# Editing a nanobody against a polymerase beta nucleotidyltransferase domain

The target was a polymerase beta nucleotidyltransferase domain-containing protein from Ignavibacteria.

Target sequence: MKDERLNNIVKILIDKLHPKKLILFGSRGKEVASFNSDYDIAVDTNQISIREKRELKEKIDEIIGLHKFDLVFLKEVEKGFADLIQKTGKVIYER

Starting nanobody, numbered sequentially along the chain: EVQLVESGGGLVQPGGSLRLSCAASGFTSSTYAMAWFRQAPGKEREGVSGIRSSSGDTYYADSVKGRFTISSDNAKNTVYLQMNSLRPEDTAVYYCARILFFISFDDLLENVEYWGKGTLVTVSS

The predicted pose of the binder on its target:
């Protein structure tokens, strides 16, 4: 099923972050699936500034409406959580 | 420079088989998605099959399921489309495409990064 919001979010992430990898994961809402499900994306990229993170969030907020968006920077989170995401998530982009 | 070069097209009778190849060059060594599209005379270009390199997941248009098989050889940067049980309605120019990303089959066309030149497949008795 096509999800225009998710596609646009992914395009923005690629353009702004130049990531090595993007992983779609669903730690919340997957078992109670609806068209209002949260978007959970993990990214493998170099750390960006707080200002750049704020600007990225603002751009994505314009797209997601009432949905929740969670962006995880794999290099910034606890190793066990990062490993779990990489083990169970769906790689949707890799360069 | 980035290039996608299709080959293997030709004239074949209904029920026959063809194997299309798409050789990619100039790309960085990264996981990406590749797809085949086709365009019949007077019709819009449509997705045929796609493959995600990282997972090996494959996708097919309903009209070709069970007859066509997409595969890849990442060491050769080549994607294949094995077309069996060909029908006259499969007649089209077939295009290889590099996909920036995709989540589902419905995403392929809007996320095409690069197109090949196309190879003609004619299925006629």
């Amino acid at each position: 099923m096509k999800d225009e919001r998710l596609n646009n979010i992914v395009k923005i992430l690629i353009d702004k972050l130049h990531p090595k990898k993007l992983i779609l994961f669903g730690s919340r809402g997957k078992e109670v699936a609806s068209f209002n499900s949260d978007y959970d994306i993990a990214v493998d990229t170099n750390q960006i500034s707080i200002r750049e993170k704020r600007e990225l969030k603002e751009k994505i907020d314009e797209i997601i409406g009432l949905h929740k968006f969670d962006l995880v920077f794999l290099k910034e989170v606890e190793k066990g959580f990062a490993d779990l995401i990489q083990k169970t998530g769906k790689v949707i982009y890799e360069r | 420079e980035v290039q996608l070069v299709e080959s293997g097209g030709g004239l074949v009778q209904p029920g026959g088989s063809l194997r299309l190849s798409c050789a990619a060059s100039g790309f960085t060594s990264s996981t990406y998605a590749m797809a085949w599209f086709r365009q019949a005379p007077g019709k819009e270009r449509e997705g045929v099959s796609g493959i995600r390199s990282s997972s090996g997941d494959t996708y097919y248009a309903d009209s070709v399921k069970g007859r066509f098989t997409i595969s890849s050889d990442n060491a050769k940067n080549t994607v294949y489309l094995q077309m069996n049980s060909l029908r006259p309605e499969d007649t089209a120019v077939y295009y290889c495409a590099r996909i920036l990303f995709f989540i589902s089959f419905d995403d392929l066309l809007e996320n095409v990064e690069y197109w090949g030149k196309g190879t003609l497949v004619t299925v006629s008795s």

All structures and effects on binding described here were computed, and none was measured.

## Round 1: D107→Q

D107, in the nanobody's CDR3 loop, rested against the target's helical residue N7 and hydrogen-bonded to it. Following D107→Q, the target was predicted to be bound worse than by the parent sequence, here the starting design. The variant could not be placed reliably, so its contacts are unknown. The longer, neutral glutamine may have been a poorer partner for N7.

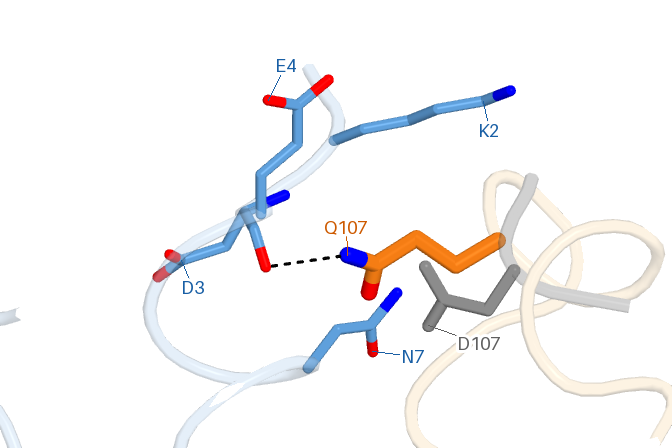
D107→Q near target residues K2, D3, E4 and N7, with the old side chain in gray, the new one in orange and the target's residues in blue. Only one of the repeated predictions is pictured each time, with dashes for its possible hydrogen bonds; the description keeps to bonds found in a majority of the models.

## Round 2: E110→R

E110, also in CDR3, packed against the target's K2 and formed a salt bridge with it, while lying near the negatively charged E4. With E110→R, modelled binding was weaker than the parent's. No dependable pose emerged. Reversing the charge probably turned attraction to K2 into repulsion, outweighing any benefit near E4.

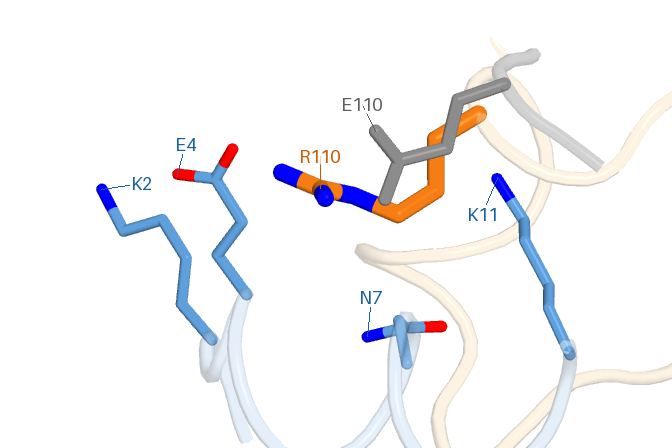
E110→R with target residues K2, E4, N7 and K11.

## Round 3: R52→Y

R52, in CDR2, held its positive charge close to another, the target's K90. The predicted consequence of R52→Y for complex formation was negligible, and the parent was kept.

Y52 hydrogen-bonded to the backbone of target strand residues I92 and Y93 and packed against Y93 and E94. The nanobody's Y59 and F102 also engaged this strand, but its S30 left the target's R95 and its L100 left I14. These gains and losses may have cancelled out.

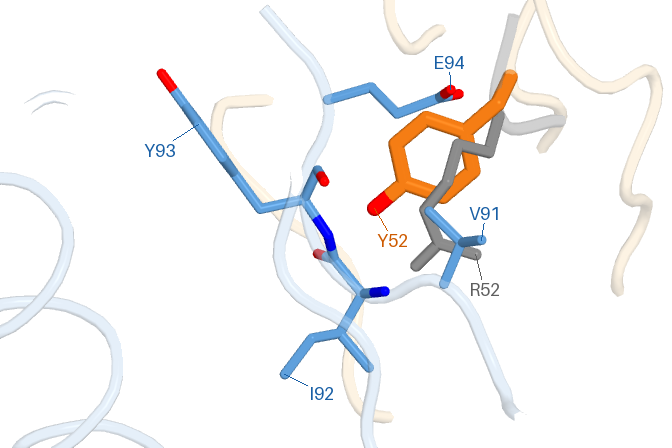
R52→Y with target residues V91, I92, Y93 and E94, the old nanobody overlaid on the new pose.

## Round 4: L100→Y

L100, in CDR3, lay against the target's I14 and Y93, spanning helix and strand. Under L100→Y, predicted binding was worse. The model gave no trustworthy placement, but a larger ring with a polar tip may fit this hydrophobic spot less well than leucine.

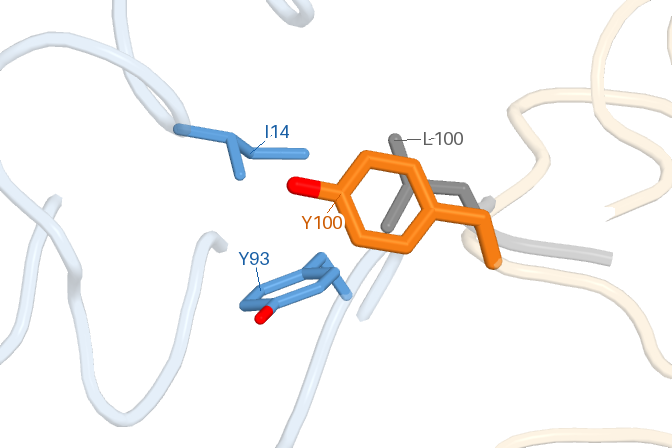
L100→Y beside target residues I14 and Y93.

## Round 5: S104→G

S104, in CDR3, hydrogen-bonded to the backbone of the target's M1. When S104→G was introduced into the parent, computed binding weakened. The pose was uncertain. Glycine has no hydroxyl to offer and makes a backbone more flexible, and either could have mattered.

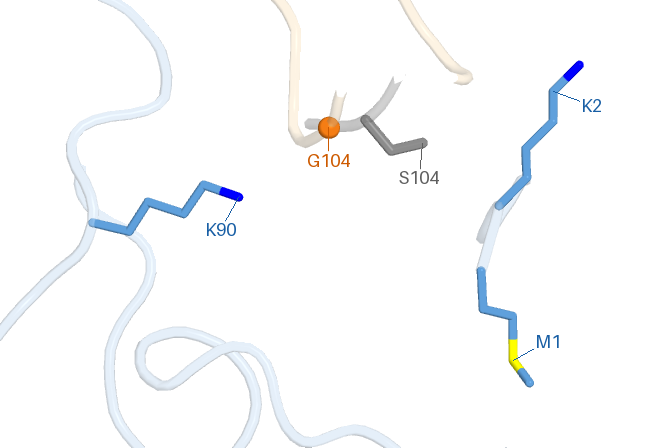
S104→G with target residues M1, K2 and K90.

## Round 6: Y59→R

Y59, in CDR2, had no consistent contact with the target. Following Y59→R, the target was expected to be bound about as well as before, and the parent stayed. R59 sat near the target's like-charged K90, and the nanobody's S30 lost touch with the target's R95. Neither seemed costly, perhaps because both lay at the edge of the interface.

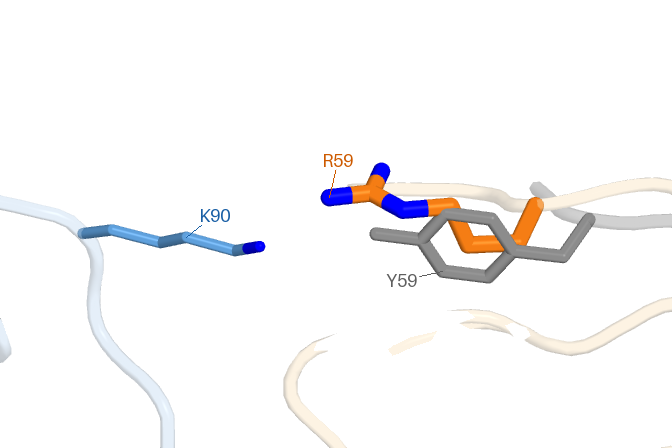
Y59→R near the target's K90.

## Round 7: F101→Y

F101, in CDR3, nestled among the target's helical residues N7, V10, K11 and I14 and the strand residue Y93. Against the parent, F101→Y was predicted to bind far more weakly. It had no reliable pose. Tyrosine adds only a hydroxyl, which suggests a snug, largely nonpolar site with no room or hydrogen-bond partner for that group.

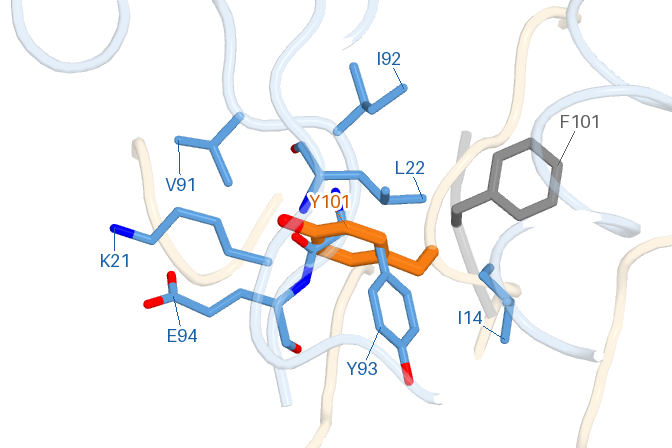
F101→Y overlaid on the earlier design's pose, with target residues including I14, L22, V91 and Y93.

## Round 8: S30→K and E110→K

S30, in CDR1, touched the target's R95, while E110 formed the salt bridge with the target's K2. The computed consequence of S30→K with E110→K was a large loss of binding. The complex could not be modelled with confidence. Each new lysine could have faced a positive target residue, and the result echoed round 2, but the edits' separate shares are unknown.

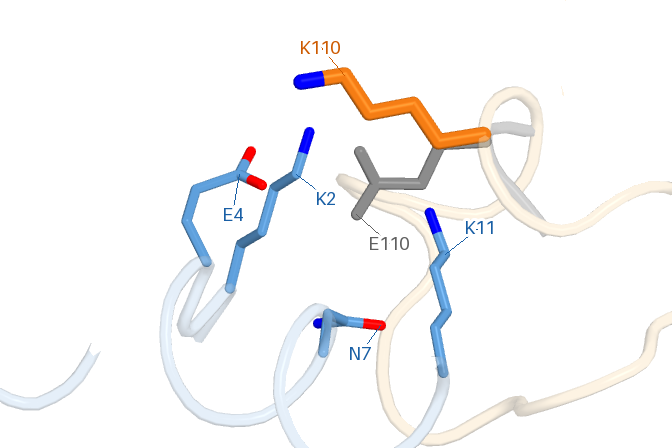
E110→K overlaid on the earlier design's pose, with target residues K2, E4, N7 and K11.

## Round 9: D107→R

This edit returned to D107, the nanobody's hydrogen-bonding partner for the target's N7. Under D107→R, modelled binding was worse, and no clear pose was found. The target's acidic D3 and E4 might have welcomed a positive charge, but taken with round 1, the result hinted that long, flexible side chains suit this position poorly.

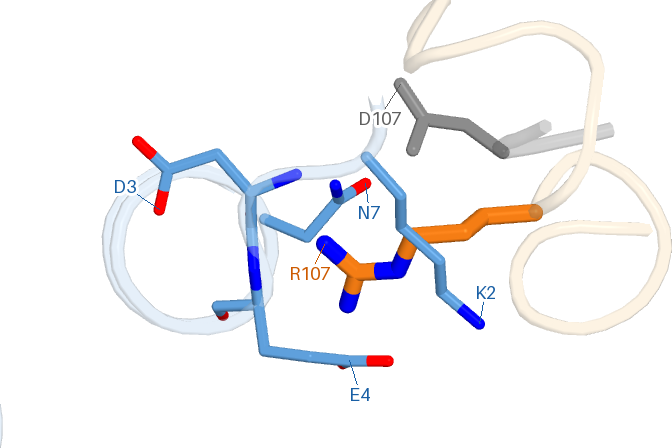
D107→R overlaid on the earlier design's pose, with target residues K2, D3, E4 and N7.

## Round 10: R52→E

The parent's R52 still lay near the target's positively charged K90. When R52→E was introduced, predicted binding weakened sharply. No placement was convincing. Simple charge pairing with K90 would have favored glutamate, so it cannot explain this result. One possibility is that the target's nearby E94 repelled the new acid.

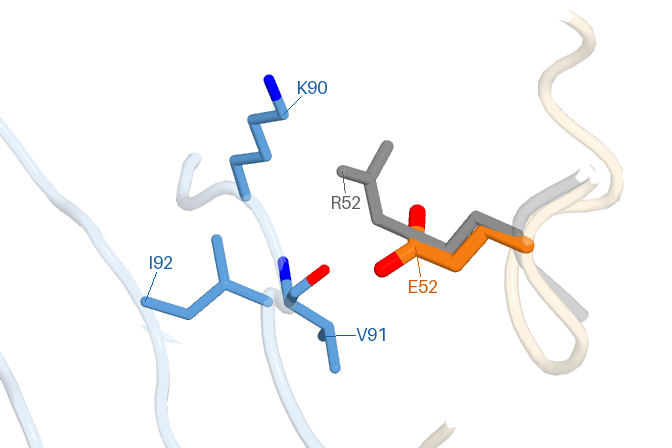
R52→E overlaid on the earlier design's pose, with target residues K90, V91 and I92.

## Round 11: A33→F

A33, in CDR1, made no lasting contact with the target. Following A33→F, the target was predicted to be bound far better, and the variant became the parent sequence.

F33 made no lasting contact either. However, the nanobody's R52 now packed against the target's V91 and hydrogen-bonded to the backbone of I92, and its F102 packed against K90. Its S30 no longer touched the target's R95. The ring may have acted indirectly, bracing neighboring loops so that they met the target's strand more closely.

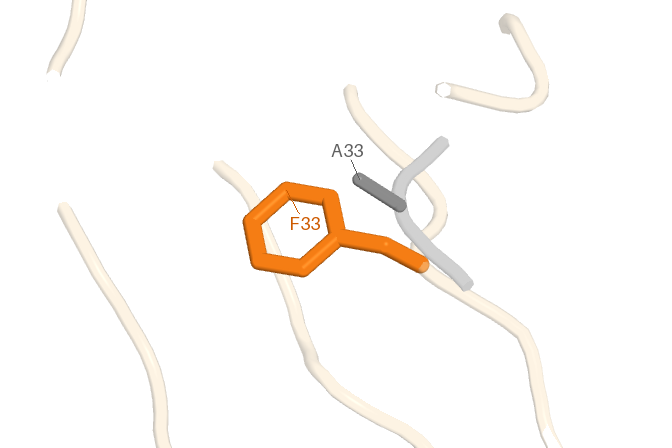
A33→F, with no target residue close enough to be drawn.

## Round 12: L100→V and N111→D

L100 packed against the target's I14 and Y93, while N111, also in CDR3, only grazed the target's N7 and K11. Compared with the new parent, L100→V with N111→D gave far weaker computed binding. The pose was unresolved. Valine may have been too short for the patch that leucine covered, but the charge added at 111 could also have been responsible.

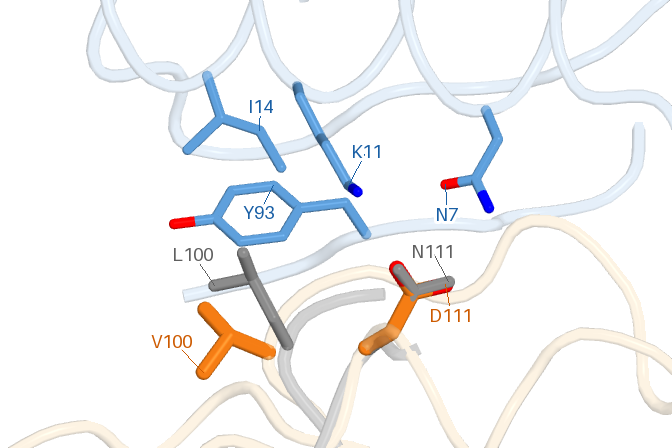
L100→V and N111→D overlaid on the earlier design's pose, with target residues N7, K11, I14 and Y93.

## Round 13: D107→V

In this parent, D107 lay against the target's K2 and N7 and hydrogen-bonded to the backbone of D3. D107→V made essentially no difference to predicted complex formation and was not kept.

V107 packed against the target's D3, E4 and N7. The nanobody's F33 reached the target's I92 and Y93, and its S104 bonded to D3, while its R52 and D106 lost hydrogen bonds to the target's backbone. Compact valine apparently fitted where glutamine and arginine had not, with new contacts offsetting lost ones.

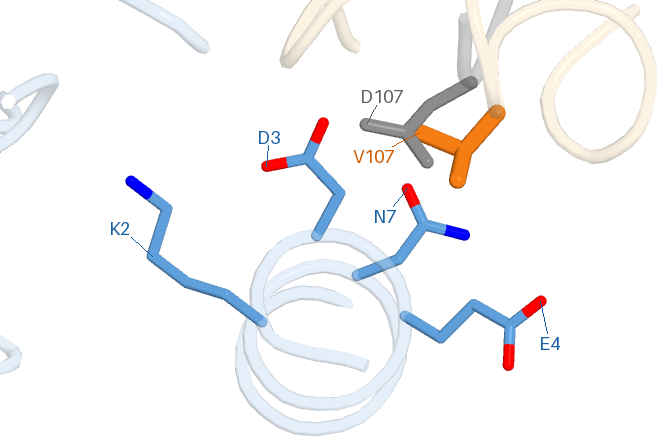
D107→V with target residues K2, D3, E4 and N7.

## Round 14: R52→Y and D107→Y

R52 now packed against the target's V91 and I92 and hydrogen-bonded to their backbone, while D107 contacted the target's K2, D3 and N7. Under R52→Y with D107→Y, modelled binding was far worse.

Y52 retained only the bond to I92. Y107 lay against the target's D3, E4 and N7 and bonded to the backbone of E4. The nanobody's T31 reached the target's R95, but its F102 left K90 and its D106 left M1. The bulky rings may have displaced the loops, though neither could be singled out.

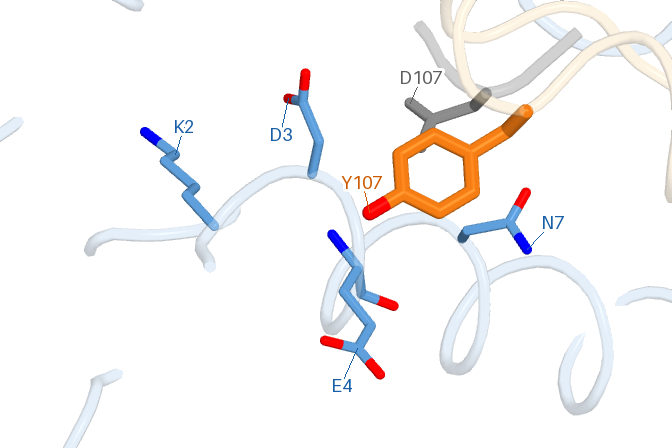
D107→Y with target residues K2, D3, E4 and N7.

## Round 15: E110→D

E110 formed a salt bridge with the target's K2 and, in this parent, a hydrogen bond with N7. When E110→D was introduced, expected binding was essentially unchanged, so glutamate stayed. The shorter D110 kept the salt bridge but lost the hydrogen bond. Together with round 2, this suggested that charge mattered more here than reach.

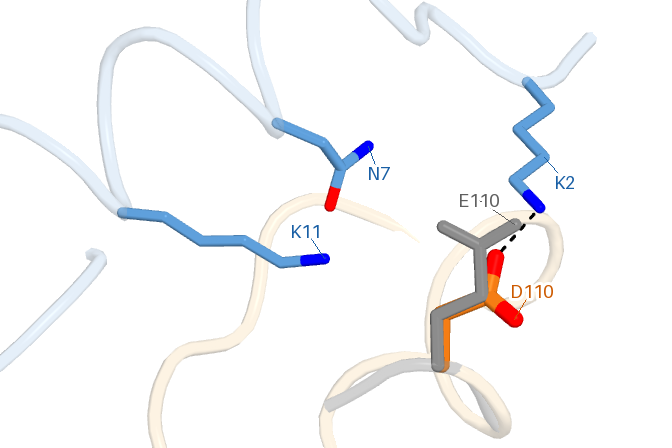
E110→D with target residues K2, N7 and K11.

## Round 16: D106→V and E110→L

D106, in CDR3, touched the target's M1 and K2 and hydrogen-bonded to the M1 backbone, while E110 engaged the target's K2 and N7. Following D106→V with E110→L, the target was predicted to be bound far worse.

V106 touched only K2. L110 packed against N7 and bonded to K11 through its own backbone, but the salt bridge was gone. The nanobody's R52 also lost its bond to the target's I92, while its T31 met R95. Removing both acids near K2 plausibly cost more than the new packing returned, though the edits were not tested separately.

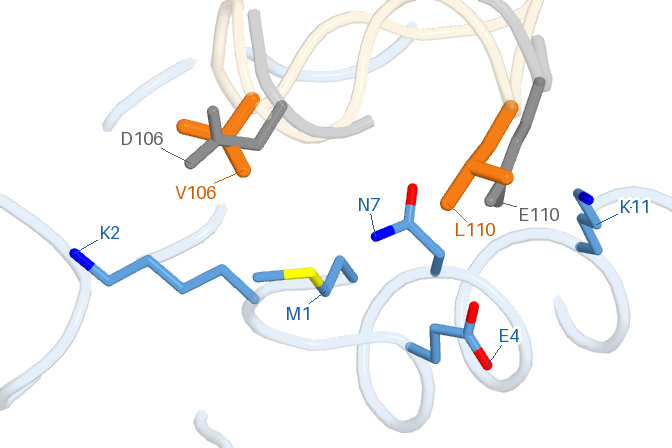
E110→L and D106→V with target residues M1, K2, E4, N7 and K11.

## Round 17: Y32→S

Y32, next to F33 in CDR1, had no persistent contact with the target. Relative to the parent, Y32→S gave stronger predicted binding, and it was carried forward.

S32 also stayed clear of the target. The nanobody's R52 gained packing against the target's Y93 and lost its hydrogen bond to the V91 backbone. That small exchange does not explain the gain, although a smaller side chain may have let the loops settle differently.

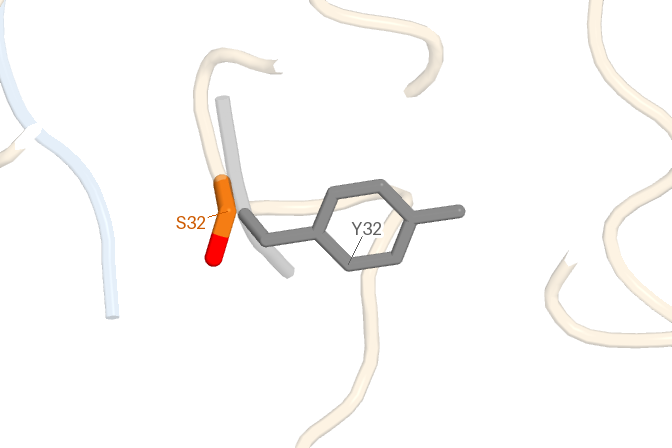
Y32→S, with no target residue near enough to be drawn.

## Round 18: R52→Y

With S32 and F33 in place, R52 packed against the target's V91 and Y93 and hydrogen-bonded to the I92 backbone. This time, the computed consequence of R52→Y was a large loss of binding.

Y52 packed against V91 and I92 and bonded to the backbone of I92 and Y93. The nanobody's D107 gained contact with the target's K2, and its T31 lost contact with E94. These contacts do not account for the drop. The same edit had been neutral in round 3, so the CDR1 changes had probably altered what position 52 could accommodate.

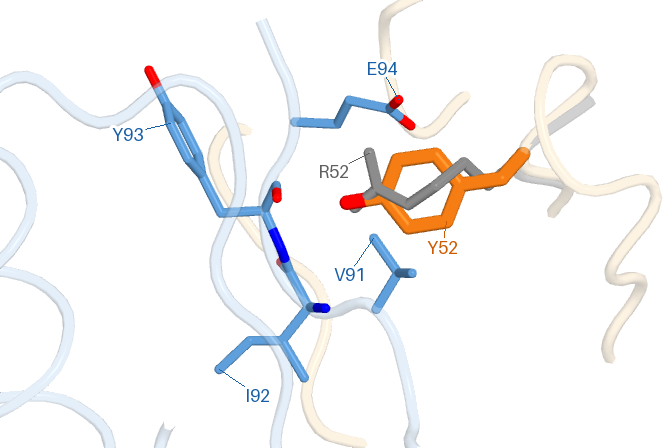
R52→Y with target residues V91, I92, Y93 and E94.

## Round 19: F102→W and D107→V

F102, in CDR3, packed against the target's K90 and made a backbone-to-backbone hydrogen bond with I92. D107 touched and hydrogen-bonded to the target's N7, but sat near the like-charged D3. Under F102→W with D107→V, predicted binding was better, and both edits were kept.

W102 preserved the backbone bond but left K90, and V107 packed against the target's D3, E4 and N7. The nanobody's F33 reached the target's I92 and Y93. Meanwhile, its R52 gave up I92 and Y93 and approached the positive K21, and its T31 left E94. Relieving repulsion with D3 may have helped, but D107→V alone had been neutral in an earlier parent and F102→W was never tried alone, so the credit belongs to the pair.

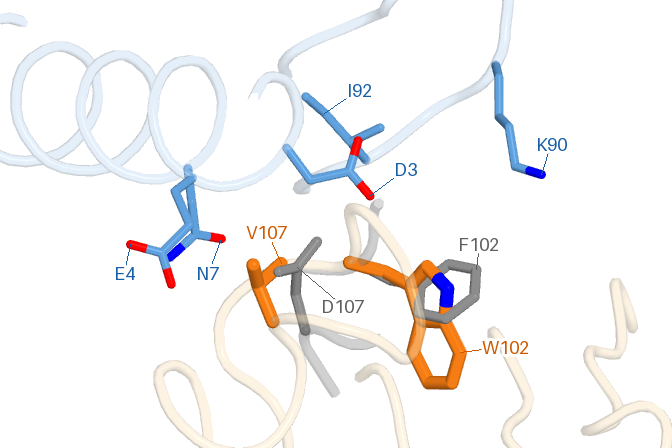
D107→V and F102→W with target residues D3, E4, N7, K90 and I92.

## The best design

The best design carried Y32→S, A33→F, F102→W and D107→V. It had a confidently modelled interface and was predicted to bind far better than the starting nanobody.

Final sequence: EVQLVESGGGLVQPGGSLRLSCAASGFTSSTSFMAWFRQAPGKEREGVSGIRSSSGDTYYADSVKGRFTISSDNAKNTVYLQMNSLRPEDTAVYYCARILFWISFDVLLENVEYWGKGTLVTVSS

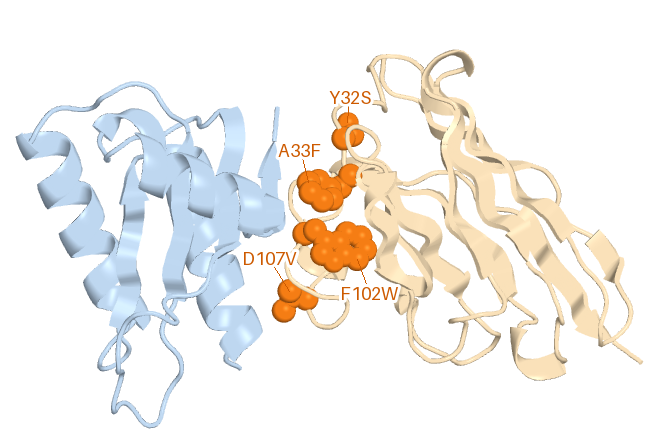
The whole final complex, with the target in pale blue, the nanobody in pale orange and the side chains that differ from the start as orange spheres.

## What this target wants from a binder

The predictions favor a hydrophobic CDR3 core lying between the target's helix and strand. The nanobody's F101 sat among the target's N7, V10, K11, I14 and Y93, with L100 covering I14 and Y93, and I103 against D3, L6 and N7. Phenylalanine at 101 and leucine at 100 are worth preserving, as tyrosine fared worse at both.

Along the target's strand, they favor a backbone hydrogen bond from nanobody position 102 to I92, and arginine at 52, which finally packed against V91 and formed a salt bridge with E94. In CDR1, they favor a small residue at 32 and phenylalanine at 33, both of which helped without initially touching the target.

Along the target's helix, they favor serine at nanobody position 104, a compact side chain at 107, and an acid at 110 to pair with a target lysine, K2 earlier and K11 in the final model. They argue against glycine at 104, long side chains at 107, a positive charge at 110, and removing the acids at 106 and 110 together. At 52, they disfavor glutamate and, once CDR1 has been reshaped, tyrosine.